# Editing an antibody Fv against diadenosine hexaphosphate hydrolase

The target is diadenosine hexaphosphate hydrolase from Bacillales: MRESKVWLAAGGIVVKGNEVLVVKKTYGGLKGKWSFPAGFVEPNETVDEAAVREVLEETGIVARVRQVAALRTGVIRKEISDNMIVFLMDYVEGDPQPQEGEIEIATFMPINDLLTDPLATEYIQIILPHIPTMSSYLVGESYVPDPIFGYSSYKIFT

The starting Fv, numbered sequentially along each chain: VH: EVQLVESGGGLVQPGGSLRLSCAASGFNIFFHSMHWVRQAPGKGLEWVASIGPFQEYISYADSVKGRFTISADTSKNTAYLQMNSLRAEDTAVYYCARGTGGGSVLVSSPTGLAYWGQGTLVTVSS VL: DIQMTQSPSSLSASVGDRVTITCRASQSIYSRVAWYQQKPGKAPKLLIYSTDILQSGVPSRFSGSRSGTDFTLTISSLQPEDFATYYCQQSRSYTPLTFGQGTKVEIK

Here is the predicted structure of the unmutated complex.
């Protein structure tokens, strides 16, 4: 099996009232900056399931996917195709509990505060203005395709 | 096609120093976490040190903190473990390892250690 | 730090037997457990990560499961090449990576 240079990640924007869930990671290129919970998609899950899992693991928050919010795509050092689907998500339950060793801070913050926060990443500041007025679009549903294809999980977002 | 090759092991006196190398091929170490794991003769696996993707995160086991230094040189695609003030209990086979996936600018995820080198023996003896 | 308590420390089994090995985490790590096989004189080999995801090239007779903080590696029908030492590992974070003490599977 060859090493993949095309990567897929999922992130979650968990909305609770006028606030969204943000994290500061302890490491990486975004150390010390506000970003959304996010991580790589694993072989046994769909991209929206990865967003739910990463939100839970990084913050302890249970959330439900509402719709796709954004696609972030880029090329790192002309070598890696780096892709992330970001989901708009609804808060279900829990209090933020940062994942030990990975997350320095997990908290809900008002969107308006994040728009001007010098520690908020540019990436989330681009996305956040659209959240309050985002129309219902790219909402997911599960389907059962022809069994010959062997899908164990199959969803279409429209 | 992913390969990890350790070198630099040998016999050293207590209090001495050694530098282990882990030459990587088939991937760019800059985008991955690299780890050192050791195994004393007849014993289990013990994590020693890690350097994260983008070289932004470094951590050590308590047993080696202050004595060992992990680093990487992306121009040589090689990770290193500098071991100082060596003790008899540091005697082990030292493996370098890499996780199953990489880190991106916005995300990194811990995973199992999918790729291992062959190991290099370090013996600390008077 | 997260402790991984692995049991049993050794077991004897015959070819064809169903073998189970358990590992308990000292705190919640969600699904973040990996399993390794190691033969004498060789590097460890990753079998399973994230509780139940088989690494590429690992036979389907290997499986993993979770109940709370208890994790299980199962070999459904033991083969001659499966006599080895097995380790669990928590992979919740890059550090500290904590291994169980190992389980040696021997020929009966």
């Amino acid at each position: 099996m060859r090493e993949s240079k095309v990567w897929l990640a999922a992130g979650g924007i968990v909305v609770k009232g006028n606030e969204v869930l943000v994290v500061k990671k302890t490491y990486g290129g975004l150390k010390g900056k506000w970003s959304f919970p996010a991580g790589f998609v694993e072989p046994n899950e769909t991209v929206d399931e990865a967003a739910v899992r990463e939100v839970l693991e990084e913050t302890g928050i249970v959330a439900r996917v509402r719709q796709v919010a954004a696609l972030r795509t880029g090329v790192i050092r002309k070598e890696i195709s780096d892709n992330m689907i970001v989901f708009l998500m609804d808060y279900v339950e829990g209090d933020p509990q940062p994942q030990e060793g990975e997350i320095e801070i997990a908290t809900f913050m008002p969107i308006n505060d994040l728009l001007t926060d010098p520690l908020a990443t540019e990436y989330i500041q681009i996305i956040l203005p659209h959240i309050p007025t985002m129309s219902s679009y790219l909402v997911g549903e599960s389907y059962v395709p022809d069994p010959i294809f062997g899908y164990s999980s199959y969803k279409i977002f429209t | 096609e992913v390969q990890l090759v350790e070198s630099g092991g040998g016999l050293v006196q207590p209090g001495g120093s050694l530098r282990l190398s882990c030459a990587a091929s088939g991937f760019n170490i800059f985008f991955h976490s690299m780890h050192w794991v050791r195994q004393a003769p007849g014993k289990g696996l013990e994590w020693v040190a890690s350097i994260g993707p983008f070289q932004e995160y470094i951590s050590y086991a308590d047993s080696v903190k202050g004595r060992f230094t992990i680093s990487a040189d992306t121009s040589k695609n090689t990770a290193y473990l500098q071991m100082n003030s060596l003790r008899a209990e540091d005697t082990a086979v030292y493996y370098c390892a890499r996780g199953t996936g990489g880190g991106s600018v916005l995300v990194s995820s811990p995973t199992g250690l999918a790729y291992w080198g062959q190991g290099t023996l370090v013996t600390v003896s008077s | 730090d997260i402790q991984m308590t692995q049991s049993p420390s050794s077991l004897s089994a015959s070819v064809g037997d169903r073998v189970t090995i358990t590992c308990r985490a000292s705190q919640s790590i969600y699904s973040r457990v990996a399993w390794y096989q190691q033969k004498p004189g060789k590097a460890p080999k990753l079998l399973i990560y994230s509780t139940d995801i088989l690494q590429s090239g690992v036979p389907s007779r290997f499986s993993g499961s979770r109940s709370g903080t208890d994790f299980t590696l199962t070999i459904s029908s033991l083969q001659p090449e499966d006599f080895a030492t097995y380790y669990c590992q928590q992979s919740r974070s890059y550090t500290p990576l904590t291994f169980g003490q190992g389980t040696k599977v021997e020929i009966k």

Every structure and outcome here is a computed prediction, and none has been checked by experiment.

## 1. Heavy G103R

Heavy G103, in CDR-H3, only grazes target W7 and F40. Should we expect G103R to gain binding?

No, it is predicted to lose binding, so the starting Fv remains the working design. Arginine merely brushes target W7, Y27 and F40, and light Y94 loses its packing against target Y27. The loop may accommodate a side chain poorly here.

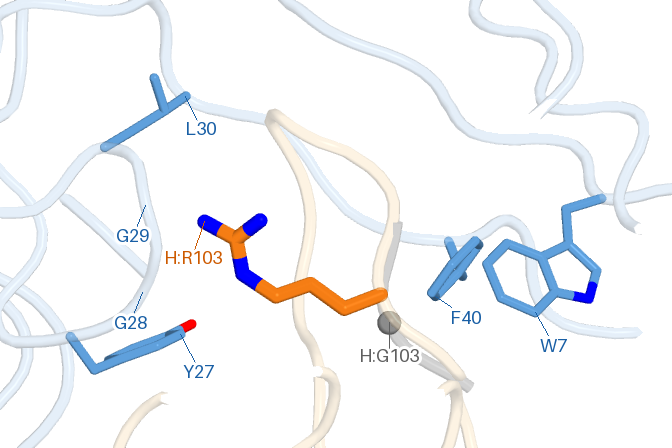
Heavy G103R near target W7, Y27 and F40, with the old residue gray, the new one orange and the target blue. Throughout, dashed lines are the polar contacts of just the one model drawn; the discussion ignores those that don't recur across predictions.

## 2. Heavy V107L + light I53P

Heavy V107 in CDR-H3 nestles against target A9, A38, G39 and F40, while light I53 in CDR-L2 rests on target E42, P43 and N44. Does this pair of edits favor complex formation?

It is strongly disfavored in the prediction, and we keep neither edit. No reliable pose emerges. Leucine might crowd a snug site, or proline might distort CDR-L2, but we cannot separate their effects.

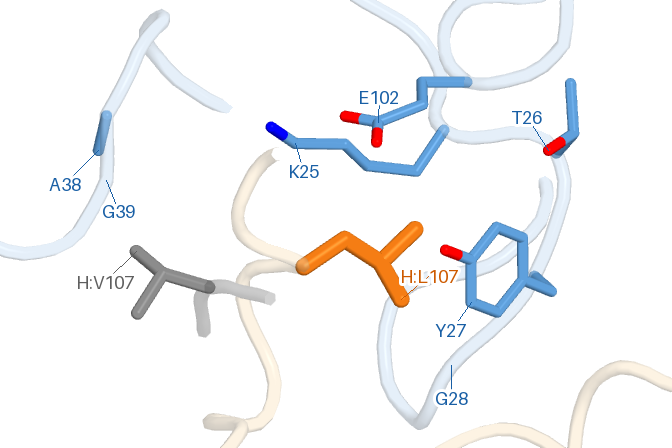
Heavy V107L with target K25, Y27, A38 and G39.

## 3. Heavy E56R + light I53S

Heavy E56 in CDR-H2 lies against target G28 and G29, and light I53 covers target E42 to N44. Would we regret ordering this candidate?

Probably, since predicted binding gets far worse, and we set it aside. The Fv cannot be placed with confidence. The charge reversal, the loss of isoleucine's bulk, or both could be responsible.

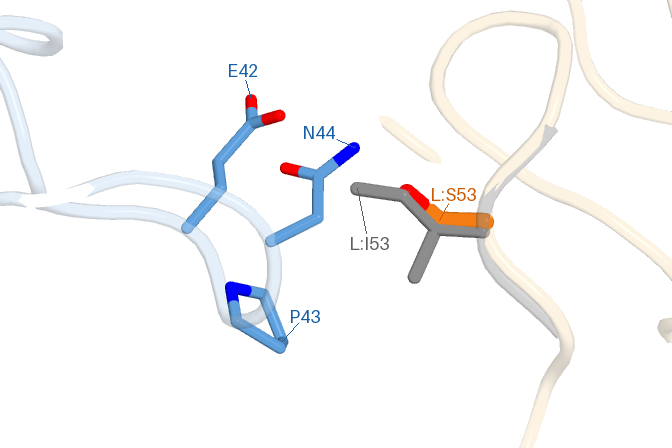
Light I53S, laid onto the earlier design's pose, beside target E42, P43 and N44.

## 4. Heavy L106E

Heavy L106 in CDR-H3 touches target L30, R72 and Y123. Does L106E lose affinity?

No, predicted affinity is about preserved, though the edit is not adopted. Glutamate contacts target L30 and M84 and forms a salt bridge with R72, but also approaches the target's negative D82. Attraction and repulsion may roughly cancel.

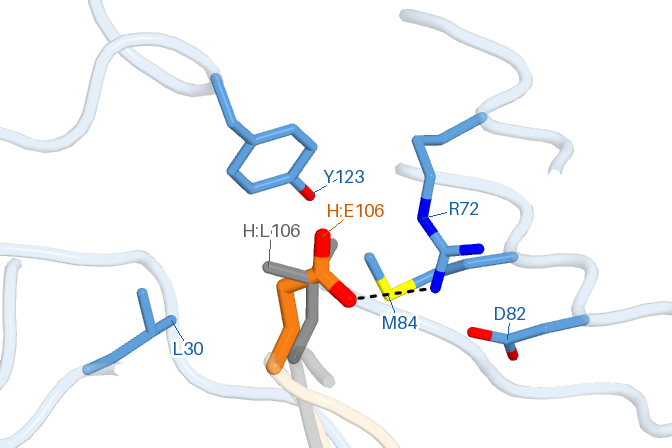
Heavy L106E among target L30, R72, D82, M84 and Y123.

## 5. Heavy G103S

Return to heavy G103 and its faint contact with target W7 and F40. What is the binding consequence of a small serine?

Predicted binding is reduced, so glycine stays. Serine makes the same faint contacts, while heavy V105 gains packing on target L30 and light S31 a hydrogen bond to target E57. These contacts do not explain the loss. Since arginine also fares worse, the loop may need glycine's backbone freedom.

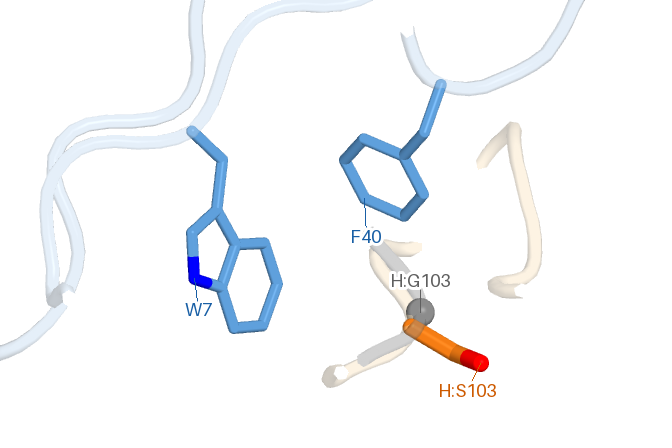
Heavy G103S beside target W7 and F40.

## 6. Heavy G101Q

Heavy G101, also in CDR-H3, has no lasting contact with the target. Should G101Q count as a gain-of-binding edit?

Yes, it gains predicted binding and enters the working design. Glutamine settles against target F40, and heavy V105 reaches target L30, although light Y94 loses its packing on target Y27. Covering more of the phenylalanine ring plausibly supplies the gain.

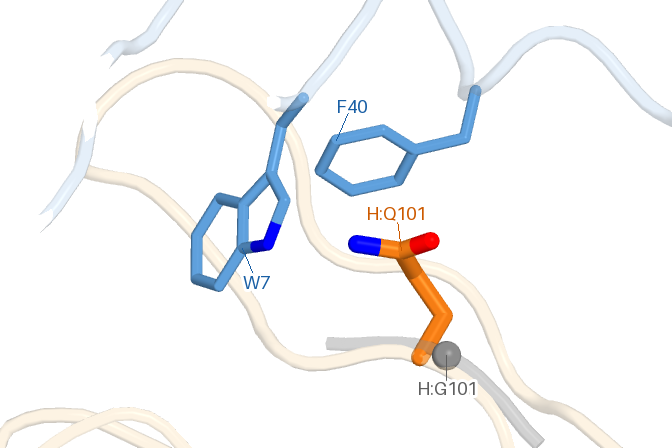
Heavy G101Q beside target W7 and F40.

## 7. Light T95P

Light T95 in CDR-L3 just skims target G101. Is complex formation favored or disfavored by T95P?

Neither, in the model, and we retain threonine. Proline makes no persistent target contact, and the other contacts hold, suggesting that this side chain contributes little.

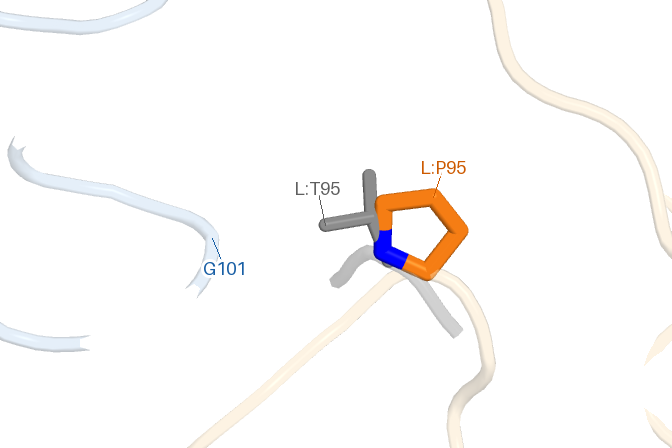
Light T95P near target G101.

## 8. Heavy R98Y

Heavy R98, at the base of CDR-H3, forms a salt bridge with target E3. Is R98Y an order we would regret?

Probably, as computed binding falls sharply, so arginine stays. Tyrosine finds no steady partner. Light R32 gains a salt bridge to target E54 and light Y94 returns to target Y27, but these apparently cannot replace the lost charge pair.

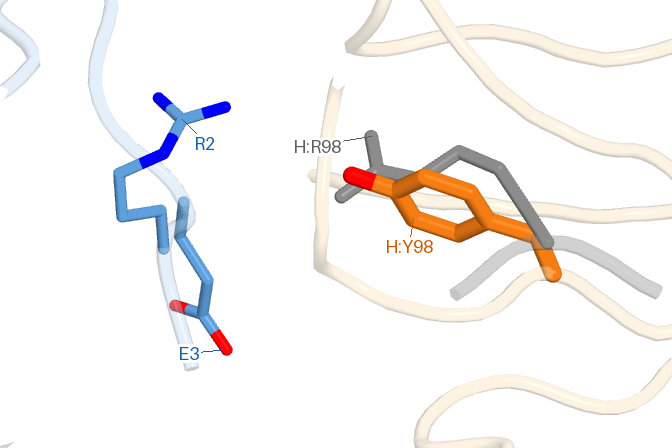
Heavy R98Y near target R2 and E3.

## 9. Light Y30F

Light Y30 in CDR-L1 leans on the target's helical residues L56 and E57. Does Y30F, which removes the hydroxyl, cost affinity?

No, modelled affinity holds about level, and the working design is unchanged. Phenylalanine touches the same residues, so the hydroxyl seems dispensable.

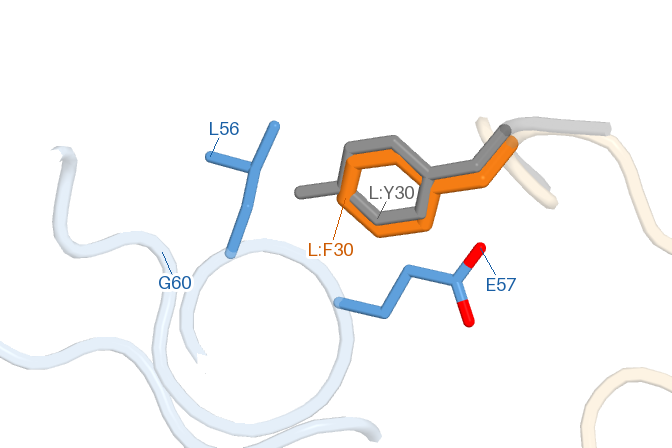
Light Y30F with target L56, E57 and G60.

## 10. Heavy L106Y + heavy S109V

In CDR-H3, heavy L106 sits against target L30, R72 and Y123, while heavy S109 hardly reaches target F40. How would you sum up this pair's effect?

It reduces predicted binding and is dropped. Both new residues keep the old partners. Heavy F31 loses its packing on target E79, while the light chain gains contacts with target Y27, E54 and E57. The contacts offer no clear explanation, and neither edit can be blamed alone.

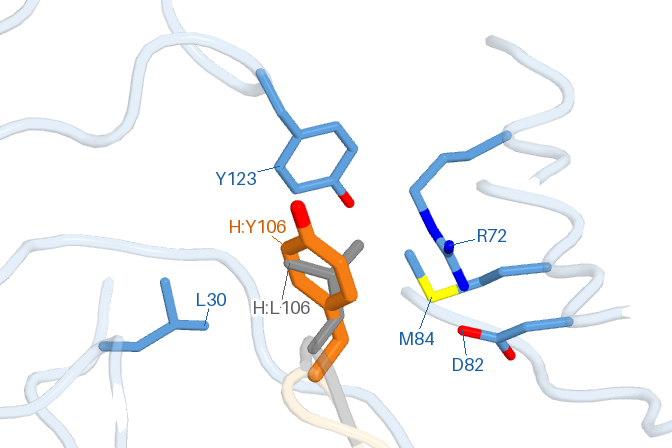
Heavy L106Y among target L30, R72, D82, M84 and Y123.

## 11. Light Y30G

Light Y30 still rests on target L56 and E57. Should Y30G, which removes the whole side chain, gain binding?

No, it loses binding in the model and is not kept. Glycine loses the helix contact, and light R92 loses its hydrogen bonds to target E57 and Q99. New contacts with target E54 and Y27 seemingly cannot make up for the missing ring.

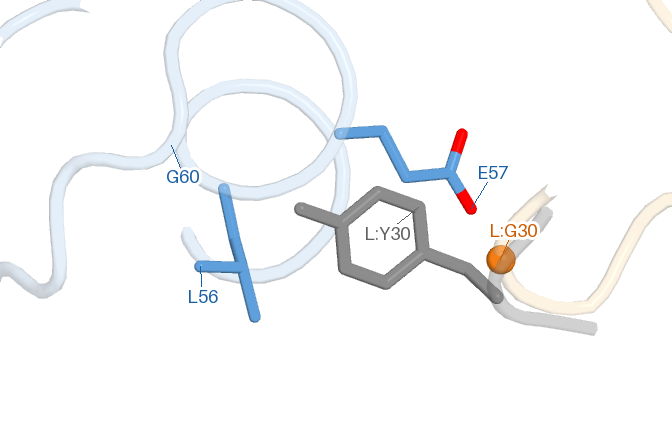
Light Y30G with target L56, E57 and G60.

## 12. Light Y30I

Now a branched hydrophobic side chain replaces the ring lying on target L56 and E57. Does Y30I favor complex formation?

Formation is predicted to be disfavored, so tyrosine stays. Isoleucine makes no steady contact, and the surrounding contacts shift much as with glycine. Given that phenylalanine is tolerated, the site probably needs an aromatic ring's shape and reach.

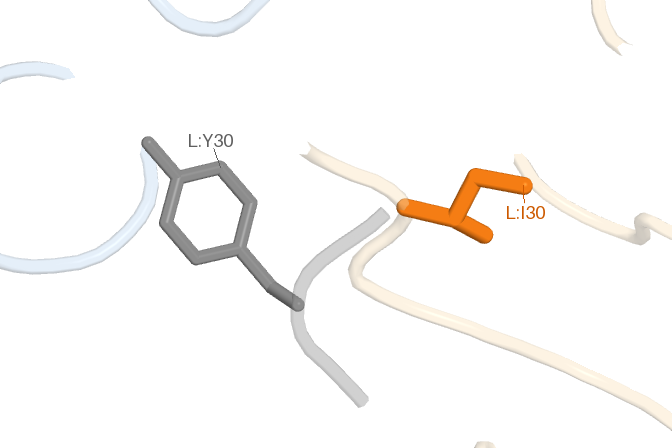
Light Y30I, with the old binder laid onto the new pose and no target residue close enough to draw.

## 13. Heavy G102Q + light R32H

Heavy G102 in CDR-H3 brushes target W7 and F40. Light R32 in CDR-L1 forms salt bridges with target E42 and E57, close to the target's positive R53. Would we be sorry to have ordered this pair?

Probably, because expected binding is much worse, and both edits are discarded. There is no trustworthy pose to inspect. A shorter, mostly neutral histidine could forfeit the salt bridges, but glutamine might also disturb the heavy loop.

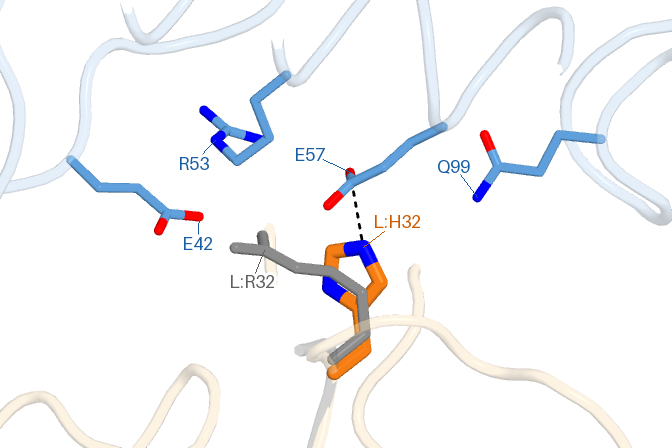
Light R32H with target E42, R53, E57 and Q99.

## 14. Heavy Y57G

Heavy Y57 in CDR-H2 presses against target Y27. Does Y57G lose affinity?

No, computed affinity is roughly preserved, and we leave the working design alone. Glycine scarcely reaches target Y27, but heavy S108 now hydrogen-bonds to that tyrosine and light Y94 packs against it, which may compensate.

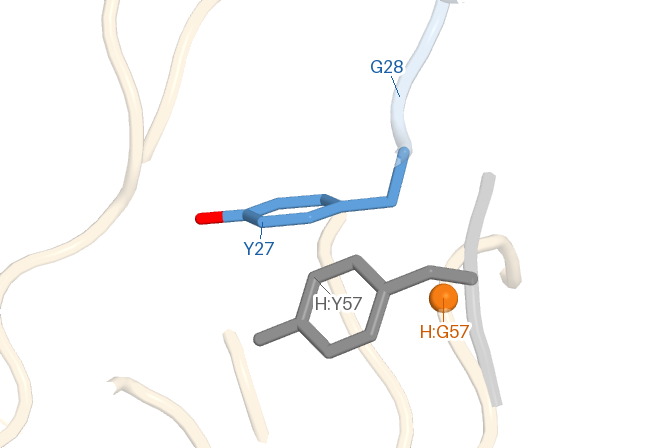
Heavy Y57G beside target Y27 and G28.

## 15. Heavy Y57D + heavy L106D

Heavy Y57 contacts target Y27, and heavy L106 contacts target L30, R72 and Y123. What do two aspartates mean for binding?

Predicted binding is enhanced, and both join the working design. Heavy D57 stays against target Y27 and hydrogen-bonds to the backbone of target G28. Heavy D106 touches target L30 and forms a salt bridge with target R72, though near target D82.

Among other shifts, heavy V105 gains a backbone hydrogen bond with target G29, light R32 pairs with target E54 and light Y94 regains target Y27, while light R92 loses its hydrogen bonds. The new polar contacts probably outweigh the losses, but neither aspartate can take the credit alone.

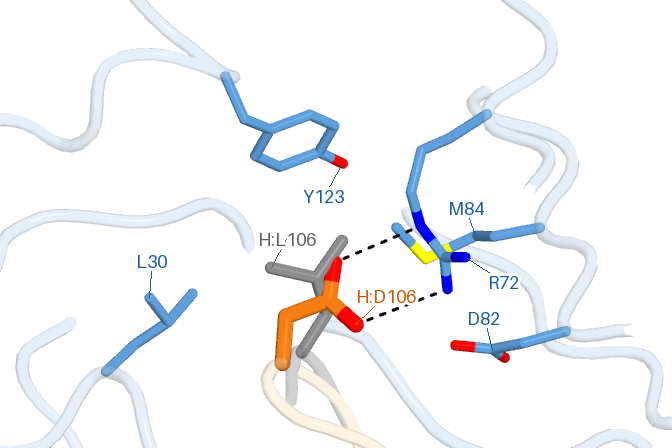
Heavy L106D among target L30, R72, D82, M84 and Y123.

## 16. Light Y94E

Light Y94 in CDR-L3 now lies against target Y27. Should we call Y94E a gain-of-binding edit?

No, it is predicted to be neutral and is not carried forward. Glutamate also lies against target Y27, so this contact apparently needs no ring.

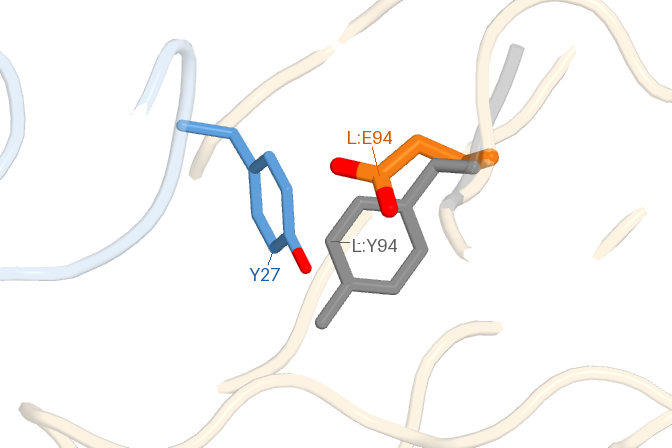
Light Y94E beside target Y27.

## 17. Light Y94R

Take the same light Y94, resting on target Y27, and make it positive. Is complex formation favored or disfavored by Y94R?

It is favored in the model, and the edit is kept. Arginine retains the contact with target Y27 and engages target E102 through packing, a salt bridge and a backbone hydrogen bond. Light R92 recovers its hydrogen bonds, while light R32 lets go of target E54. Since glutamate brings no gain here, charge complementarity is the likely reason.

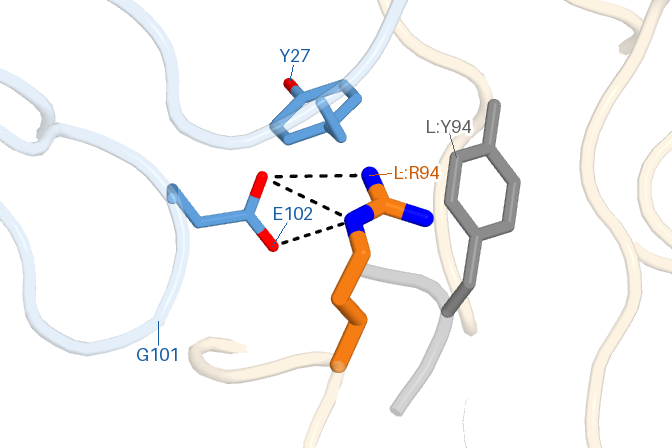
Light Y94R with target Y27, G101 and E102.

## What this target wants from a binder

The best design carries heavy Y57D + heavy G101Q + heavy L106D + light Y94R and is predicted to bind far better than the start: VH: EVQLVESGGGLVQPGGSLRLSCAASGFNIFFHSMHWVRQAPGKGLEWVASIGPFQEDISYADSVKGRFTISADTSKNTAYLQMNSLRAEDTAVYYCARGTQGGSVDVSSPTGLAYWGQGTLVTVSS VL: DIQMTQSPSSLSASVGDRVTITCRASQSIYSRVAWYQQKPGKAPKLLIYSTDILQSGVPSRFSGSRSGTDFTLTISSLQPEDFATYYCQQSRSRTPLTFGQGTKVEIK

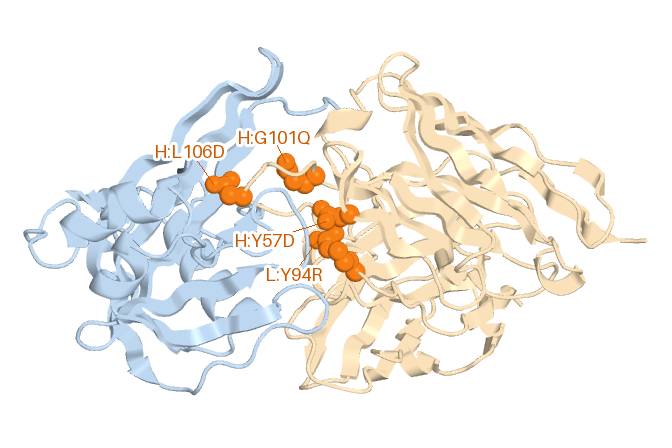
The final complex, with the target pale blue, the binder pale orange and the side chains that differ from the start as orange spheres.

The predictions favor positive side chains facing the target's glutamates: heavy R98 at target E3, light R94 at target E102 and, less certainly, light R32 at target E42 and E57. They also favor aspartates at heavy 57 and 106, supported only as a pair, facing the target's G28 backbone and R72.

For packing, they favor an aromatic ring at light 30 and glutamine at heavy 101 against target F40. Heavy F31, which lies on target W7, I76 and neighboring residues, also carries the modelled interface, as do heavy V107 and light I53, though no candidate tests any of them alone.

The predictions argue against replacing heavy G103, giving up the charge at heavy 98 or removing the ring at light 30. They also discourage heavy L106Y + heavy S109V and, more strongly, the paired edits that alter light I53 or light R32.